The target is an RNA methyltransferase from Bacteroidota.

Target sequence: MAYNENTVQRIRGFLQHTGMDFYEKEMFRGICFMVDDKMCCAAHIDKASGANYLLCRIGDEAYAGALEKDYVIPMEFTGKSMKGYVYVIEDGFRSAKDLAYWLQLCVDFNPFAKRSKRK

Starting nanobody, numbered sequentially along the chain: QVQLVESGGGSVQAGGSLRLSCAASGSLSDFDATAWFRQAPGKGREGVAVIFFEPYIFDAVKGRFTISQDNAKNTLYLQMNSLKPEDTAMYYCAAARNVSSPSPLSLAAAYDYWGQGTQVTVSS

All structures and binding outcomes here come from computational prediction, not measurement.

The first mutant is Phe52Pro + Asn98Ser + Ser106Gly. In the starting binder, Phe52 rests against target Phe28 and Phe77, Asn98 grazes target Arg29, and Ser106 meets target Thr78. This binder is predicted to bind more weakly than the start. All three replacements only brush the target, so lost packing is a likely cause.

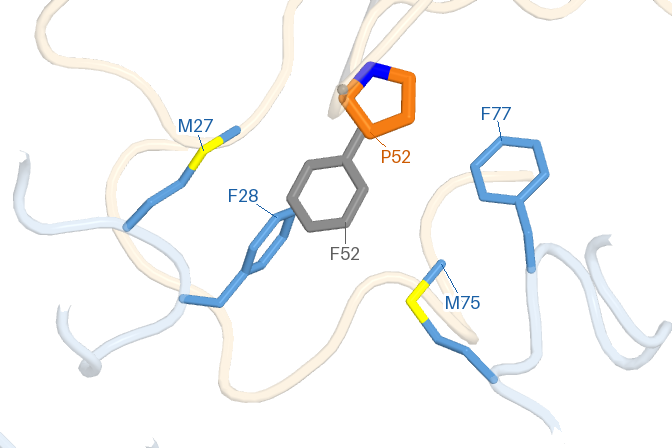
Phe52Pro near target Met27, Phe28 and Phe77, with the old side chain gray, the new one orange and target residues blue. In every panel, a dashed line is a polar contact in that particular model; the text goes by what most predictions agree on, which may be fewer bonds.

Consider Ser29Asp in CDR1, where the serine's backbone hydrogen-bonds to target Lys25. The mutation improves predicted binding and is carried forward. Aspartate keeps that bond and adds salt bridges to target Lys25 and Lys117, while framework Gln69 gains contact with the latter. Pairing an acid with two lysines probably explains the gain.

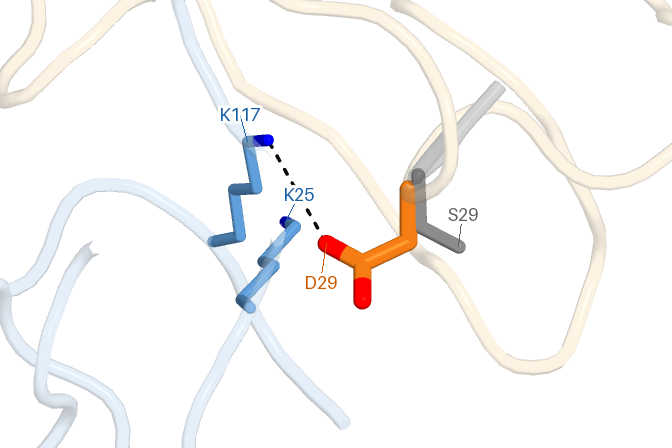
Ser29Asp with target Lys25 and Lys117.

Ile51Leu + Asn98Gln + Leu105Ile alters contacts with target Ser116 and Lys117 (Ile51), Arg29 (Asn98, faintly), and Phe28 and Phe77 (Leu105). Modelled binding strength seems far lower than for the best design so far. Gln98 lies against target Arg29, and backbone hydrogen bonds form with target Arg118 and Phe77, but binder positions 32 and 105 stop packing against target Phe28. That loss may outweigh the additions.

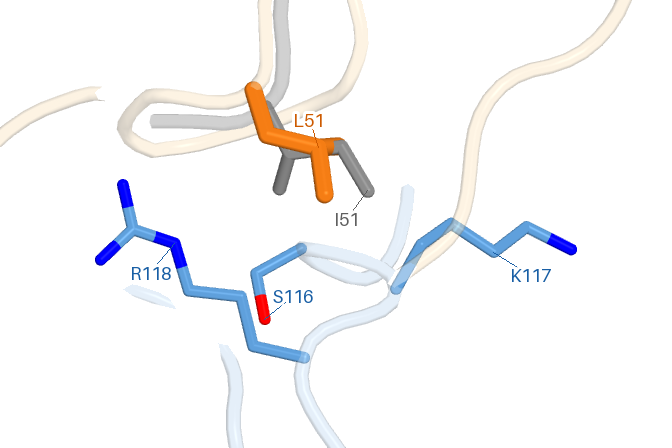
Ile51Leu with target Ser116, Lys117 and Arg118.

Next is Val50Thr + Asp59Arg + Ser101Glu. Val50 leans on target Phe77, while Asp59 skims target Lys80 and Ser101 skims target Phe28 and Tyr87. This binder is expected to bind far more weakly. It cannot be placed reliably on the target, so contacts offer no explanation.

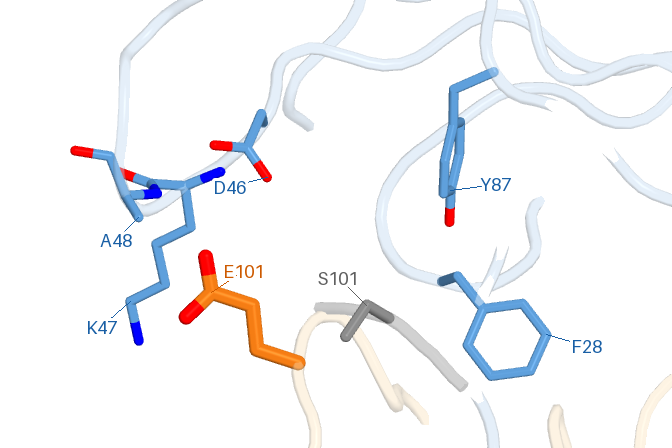
Ser101Glu, overlaid on the earlier pose, near target Phe28, Lys47 and Tyr87.

Consider Ser100Asp + Ser103Ala + Ala108Pro in CDR3. Ser100 touches target Lys47, Ser103 hydrogen-bonds to the backbone of target Glu76, and Ala108 has no lasting contact. Predicted binding improves, and all three join Ser29Asp in the best design so far. Asp100 forms salt bridges with target Arg29 and Lys47, Ala103 sits against target Glu76 with a bond between their backbones, and Pro108 finds no steady partner. The charge pairs plausibly help, though no mutation is isolated here.

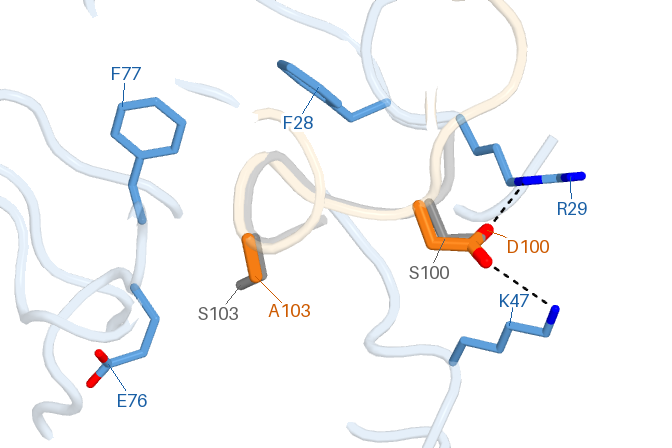
Ser100Asp + Ser103Ala with target Arg29, Lys47 and Glu76.

Asp29Ser + Phe52Ala + Asp100Glu changes both acquired aspartates, with their salt bridges, and the ring that touches target Phe28, Phe77 and Met82. Computed binding strength seems far lower. Ser29 makes no salt bridges, Ala52 misses target Met82, and Glu100 bridges only to target Arg29. Any of these losses could contribute, and new contacts with target Arg118 apparently fail to compensate.

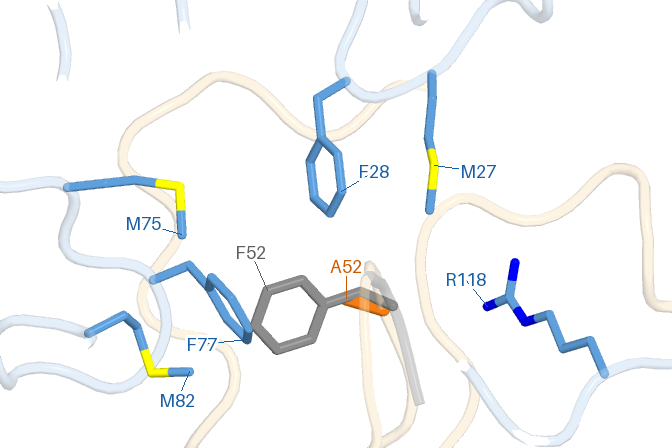
Phe52Ala with target Phe28, Phe77 and Met82.

Asp32Glu lengthens a CDR1 residue that nestles against target Met27 and Phe28 and hydrogen-bonds to the latter's backbone. This binder is predicted to bind much more weakly. Glutamate keeps the bond, but neither it nor binder Leu105 still packs against target Phe28. With charge unchanged, the extra methylene probably spoils a close fit.

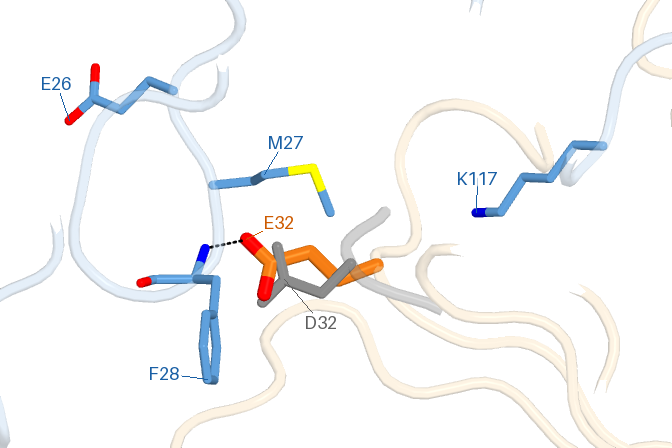
Asp32Glu with target Glu26, Met27 and Phe28.

Consider Asp32Leu + Phe53Ser + Val99Met. All three original residues touch target Phe28, and Phe53 also reaches target Met27, Cys32, Met39, Leu55, Met75 and Tyr85. The combination sharply worsens modelled binding. No dependable pose emerges. Removing a ring from that largely hydrophobic pocket could be costly, but its share cannot be separated.

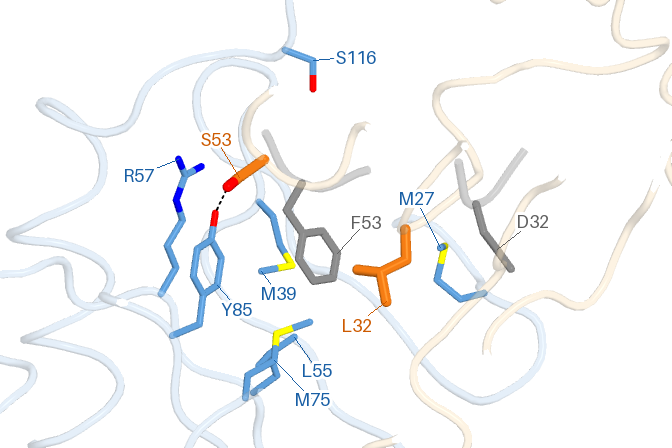
Phe53Ser + Asp32Leu with target Met27, Met39, Leu55, Met75 and Tyr85.

Asp100Leu replaces the acid paired with target Arg29 and Lys47. Predicted binding strength is far lower than for the best design so far. Leucine touches both residues but cannot form salt bridges, and binder Glu54 loses contact with target Met82. This suggests that the site needs charge as well as packing.

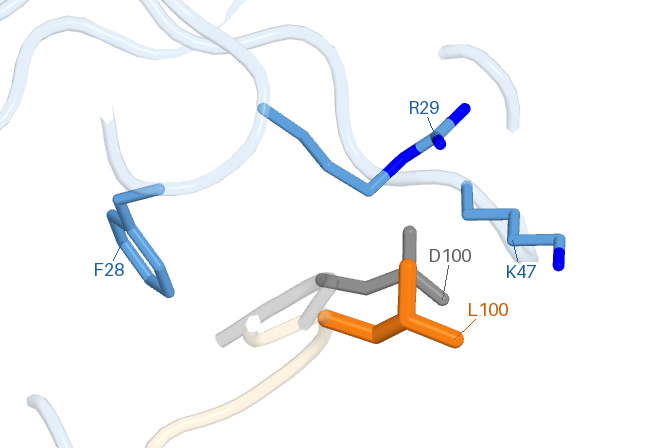
Asp100Leu with target Phe28, Arg29 and Lys47.

In Asp32Pro + Tyr56Glu + Asn98Ser, the outgoing residues contact target Met27 and Phe28 (Asp32), Phe77 and Thr78 (Tyr56), and Arg29 (Asn98, marginally). This binder is computed to bind far more weakly. Its placement is too uncertain to show why, although proline cannot supply aspartate's side-chain hydrogen bond.

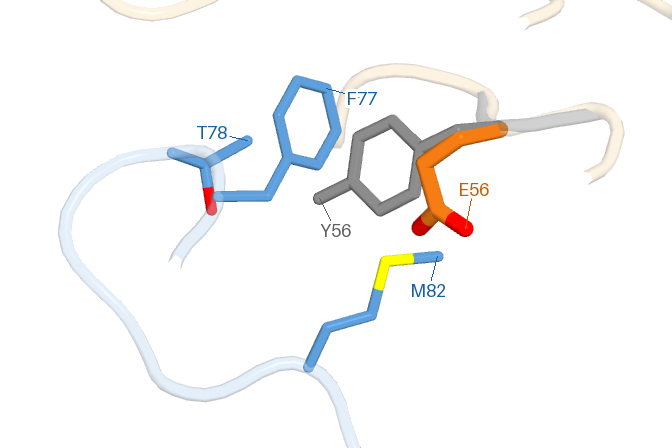
Tyr56Glu, overlaid on the earlier pose, near target Phe77, Thr78 and Met82.

Consider Asp32Met, which exchanges the acid bonded to target Phe28's backbone for a flexible, nonpolar chain. It greatly worsens predicted binding. Methionine still lies against target Met27 and Phe28 but lacks the hydrogen bond, and binder Asp29 loses both its bonds to target Lys25. Asp32 may therefore also help position CDR1.

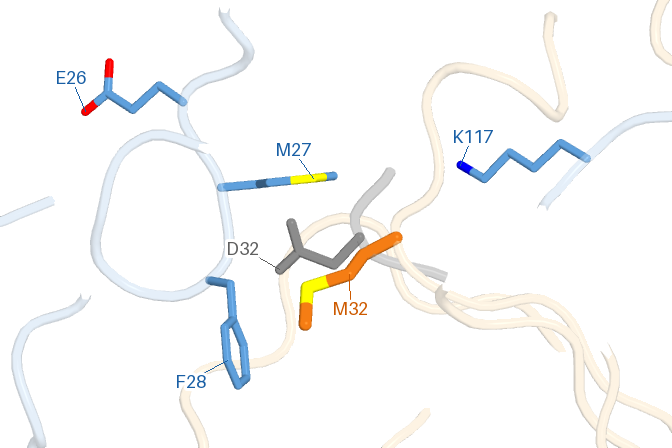
Asp32Met with target Glu26, Met27 and Phe28.

Asp32Glu + Asn98Tyr + Asp100Ser changes the aspartate beside target Phe28, a glancing contact with target Arg29, and the bridges to target Arg29 and Lys47. Modelled binding strength seems far lower. Glu32 again keeps its hydrogen bond without packing against target Phe28, while Tyr98 and Ser100 make no persistent contact. The single mutants suggest that positions 32 and 100 could both contribute.

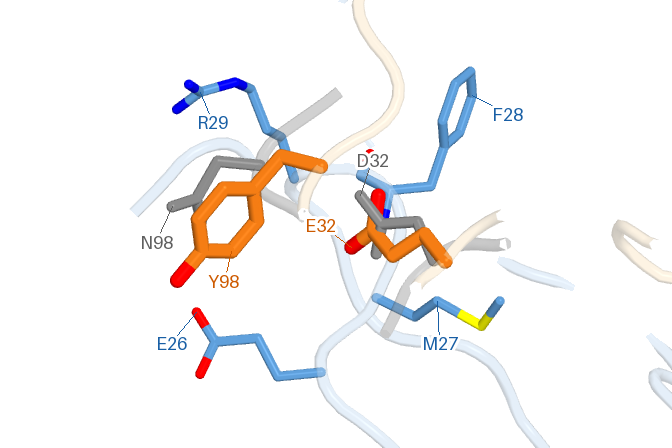
Asp32Glu + Asn98Tyr with target Met27, Phe28 and Arg29.

Asp32Val puts a compact, branched side chain where aspartate meets target Met27 and Phe28. This binder is expected to bind much more weakly. Valine keeps the packing without the hydrogen bond, and CDR3 loses contacts with target Met75 and Glu76. Taken with glutamate and methionine, this implies that both aspartate's length and its polarity matter.

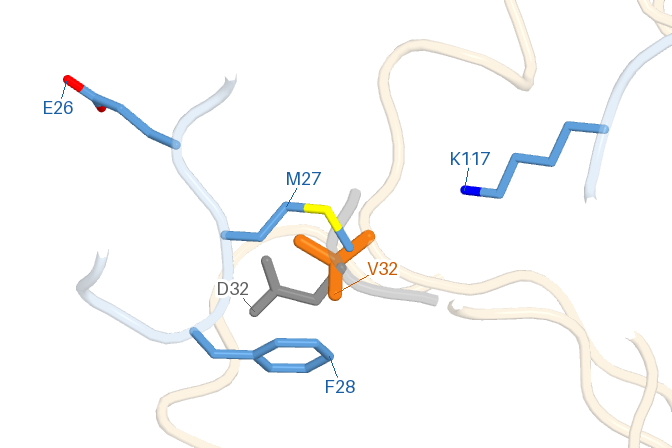
Asp32Val with target Glu26, Met27 and Phe28.

Consider Asp59Ala, at a CDR2 position that only brushes target Lys80 in the best design so far. It tends to leave predicted binding alone and is not carried forward. Alanine has no steady contact. The salt bridge that Asp59 makes in the starting design is already absent, so there is probably little to lose.

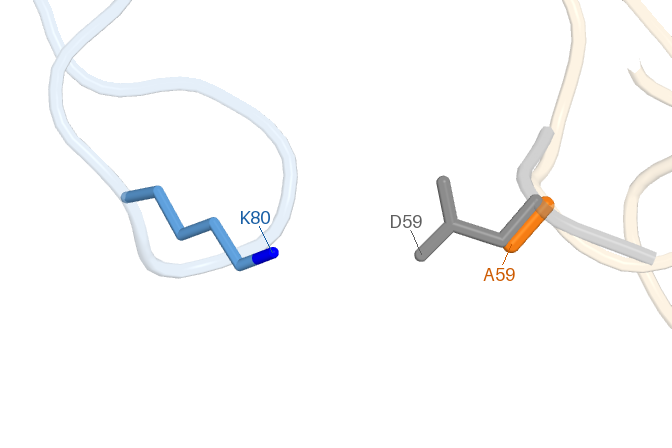
Asp59Ala with target Lys80.

Phe52Ala + Ile57Tyr + Asp100Ala replaces the ring against target Phe28, Phe77 and Met82, an isoleucine without stable contacts, and the acid bridging target Arg29 and Lys47. Computed binding strength seems far lower. Ala52 retains only target Phe28, Ala100 merely touches target Lys47, and Tyr57 gains no partner. Lost aromatic packing and lost charge pairing are both plausible causes.

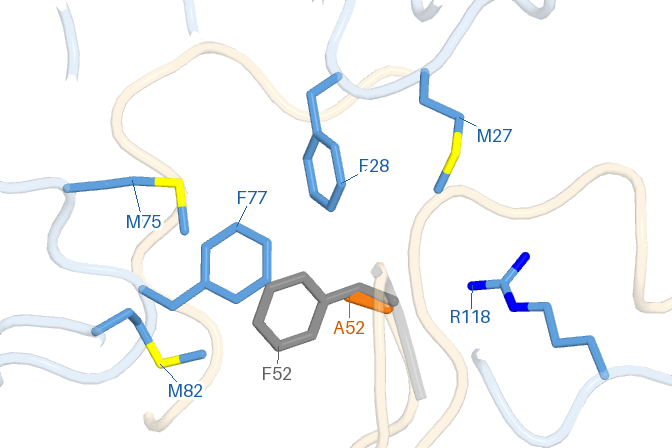
Phe52Ala with target Phe28, Phe77 and Met82.

Pro102Ala changes a CDR3 residue seated against target Phe28 and Met75. This binder is predicted to bind far more weakly than the best design so far. Alanine holds neither contact, and contacts shift in CDR1 and CDR2 as well. Proline likely provides packing and may also set the loop's shape.

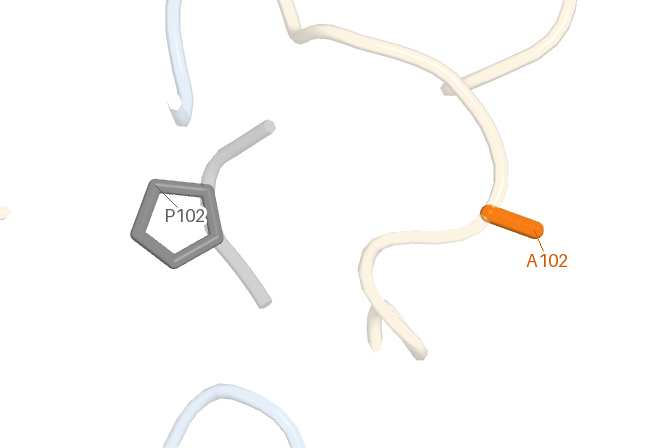
Pro102Ala, with the earlier binder overlaid on the new pose.

The best design overall is Ser29Asp + Ser100Asp + Ser103Ala + Ala108Pro. It has a confidently modelled interface and is predicted to bind far better than the start.

Final sequence: QVQLVESGGGSVQAGGSLRLSCAASGSLDDFDATAWFRQAPGKGREGVAVIFFEPYIFDAVKGRFTISQDNAKNTLYLQMNSLKPEDTAMYYCAAARNVDSPAPLSLPAAYDYWGQGTQVTVSS

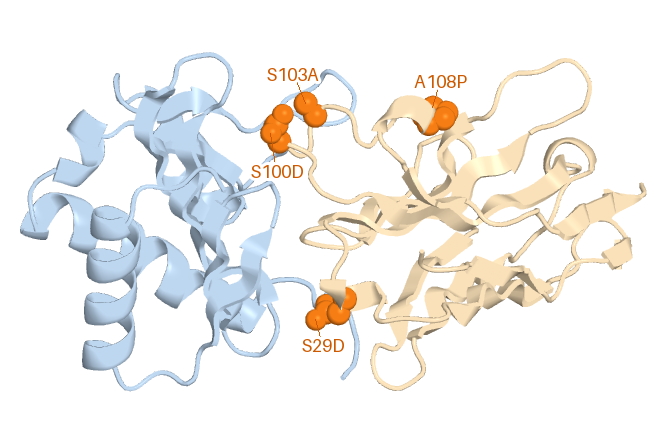
The final complex, with the target pale blue, the binder pale orange and side chains that differ from the start as orange spheres.

The predictions favor a hydrophobic core flanked by acids. Binder Phe53 fills the pocket lined by target Met27, Met39, Leu55 and Tyr85, while binder Phe52, Tyr56, Val99, Pro102 and Leu105 cover target Phe28 and Phe77. Aromatic or nonpolar side chains look appropriate at these positions, though only Pro102 is tested alone.

Around that core, the predictions favor aspartate at binder position 29 for target Lys25 and Lys117, at 100 for target Arg29 and Lys47, and at 32 for the backbone of target Phe28. Binder Glu54 pairs with target Arg57 but is untested, and binder position 59 tolerates alanine. The changes to avoid are lengthening Asp32 or making it nonpolar, removing the charge at 100, replacing Pro102 with alanine and, on the weaker evidence of combined mutations, stripping aromatic rings from CDR2.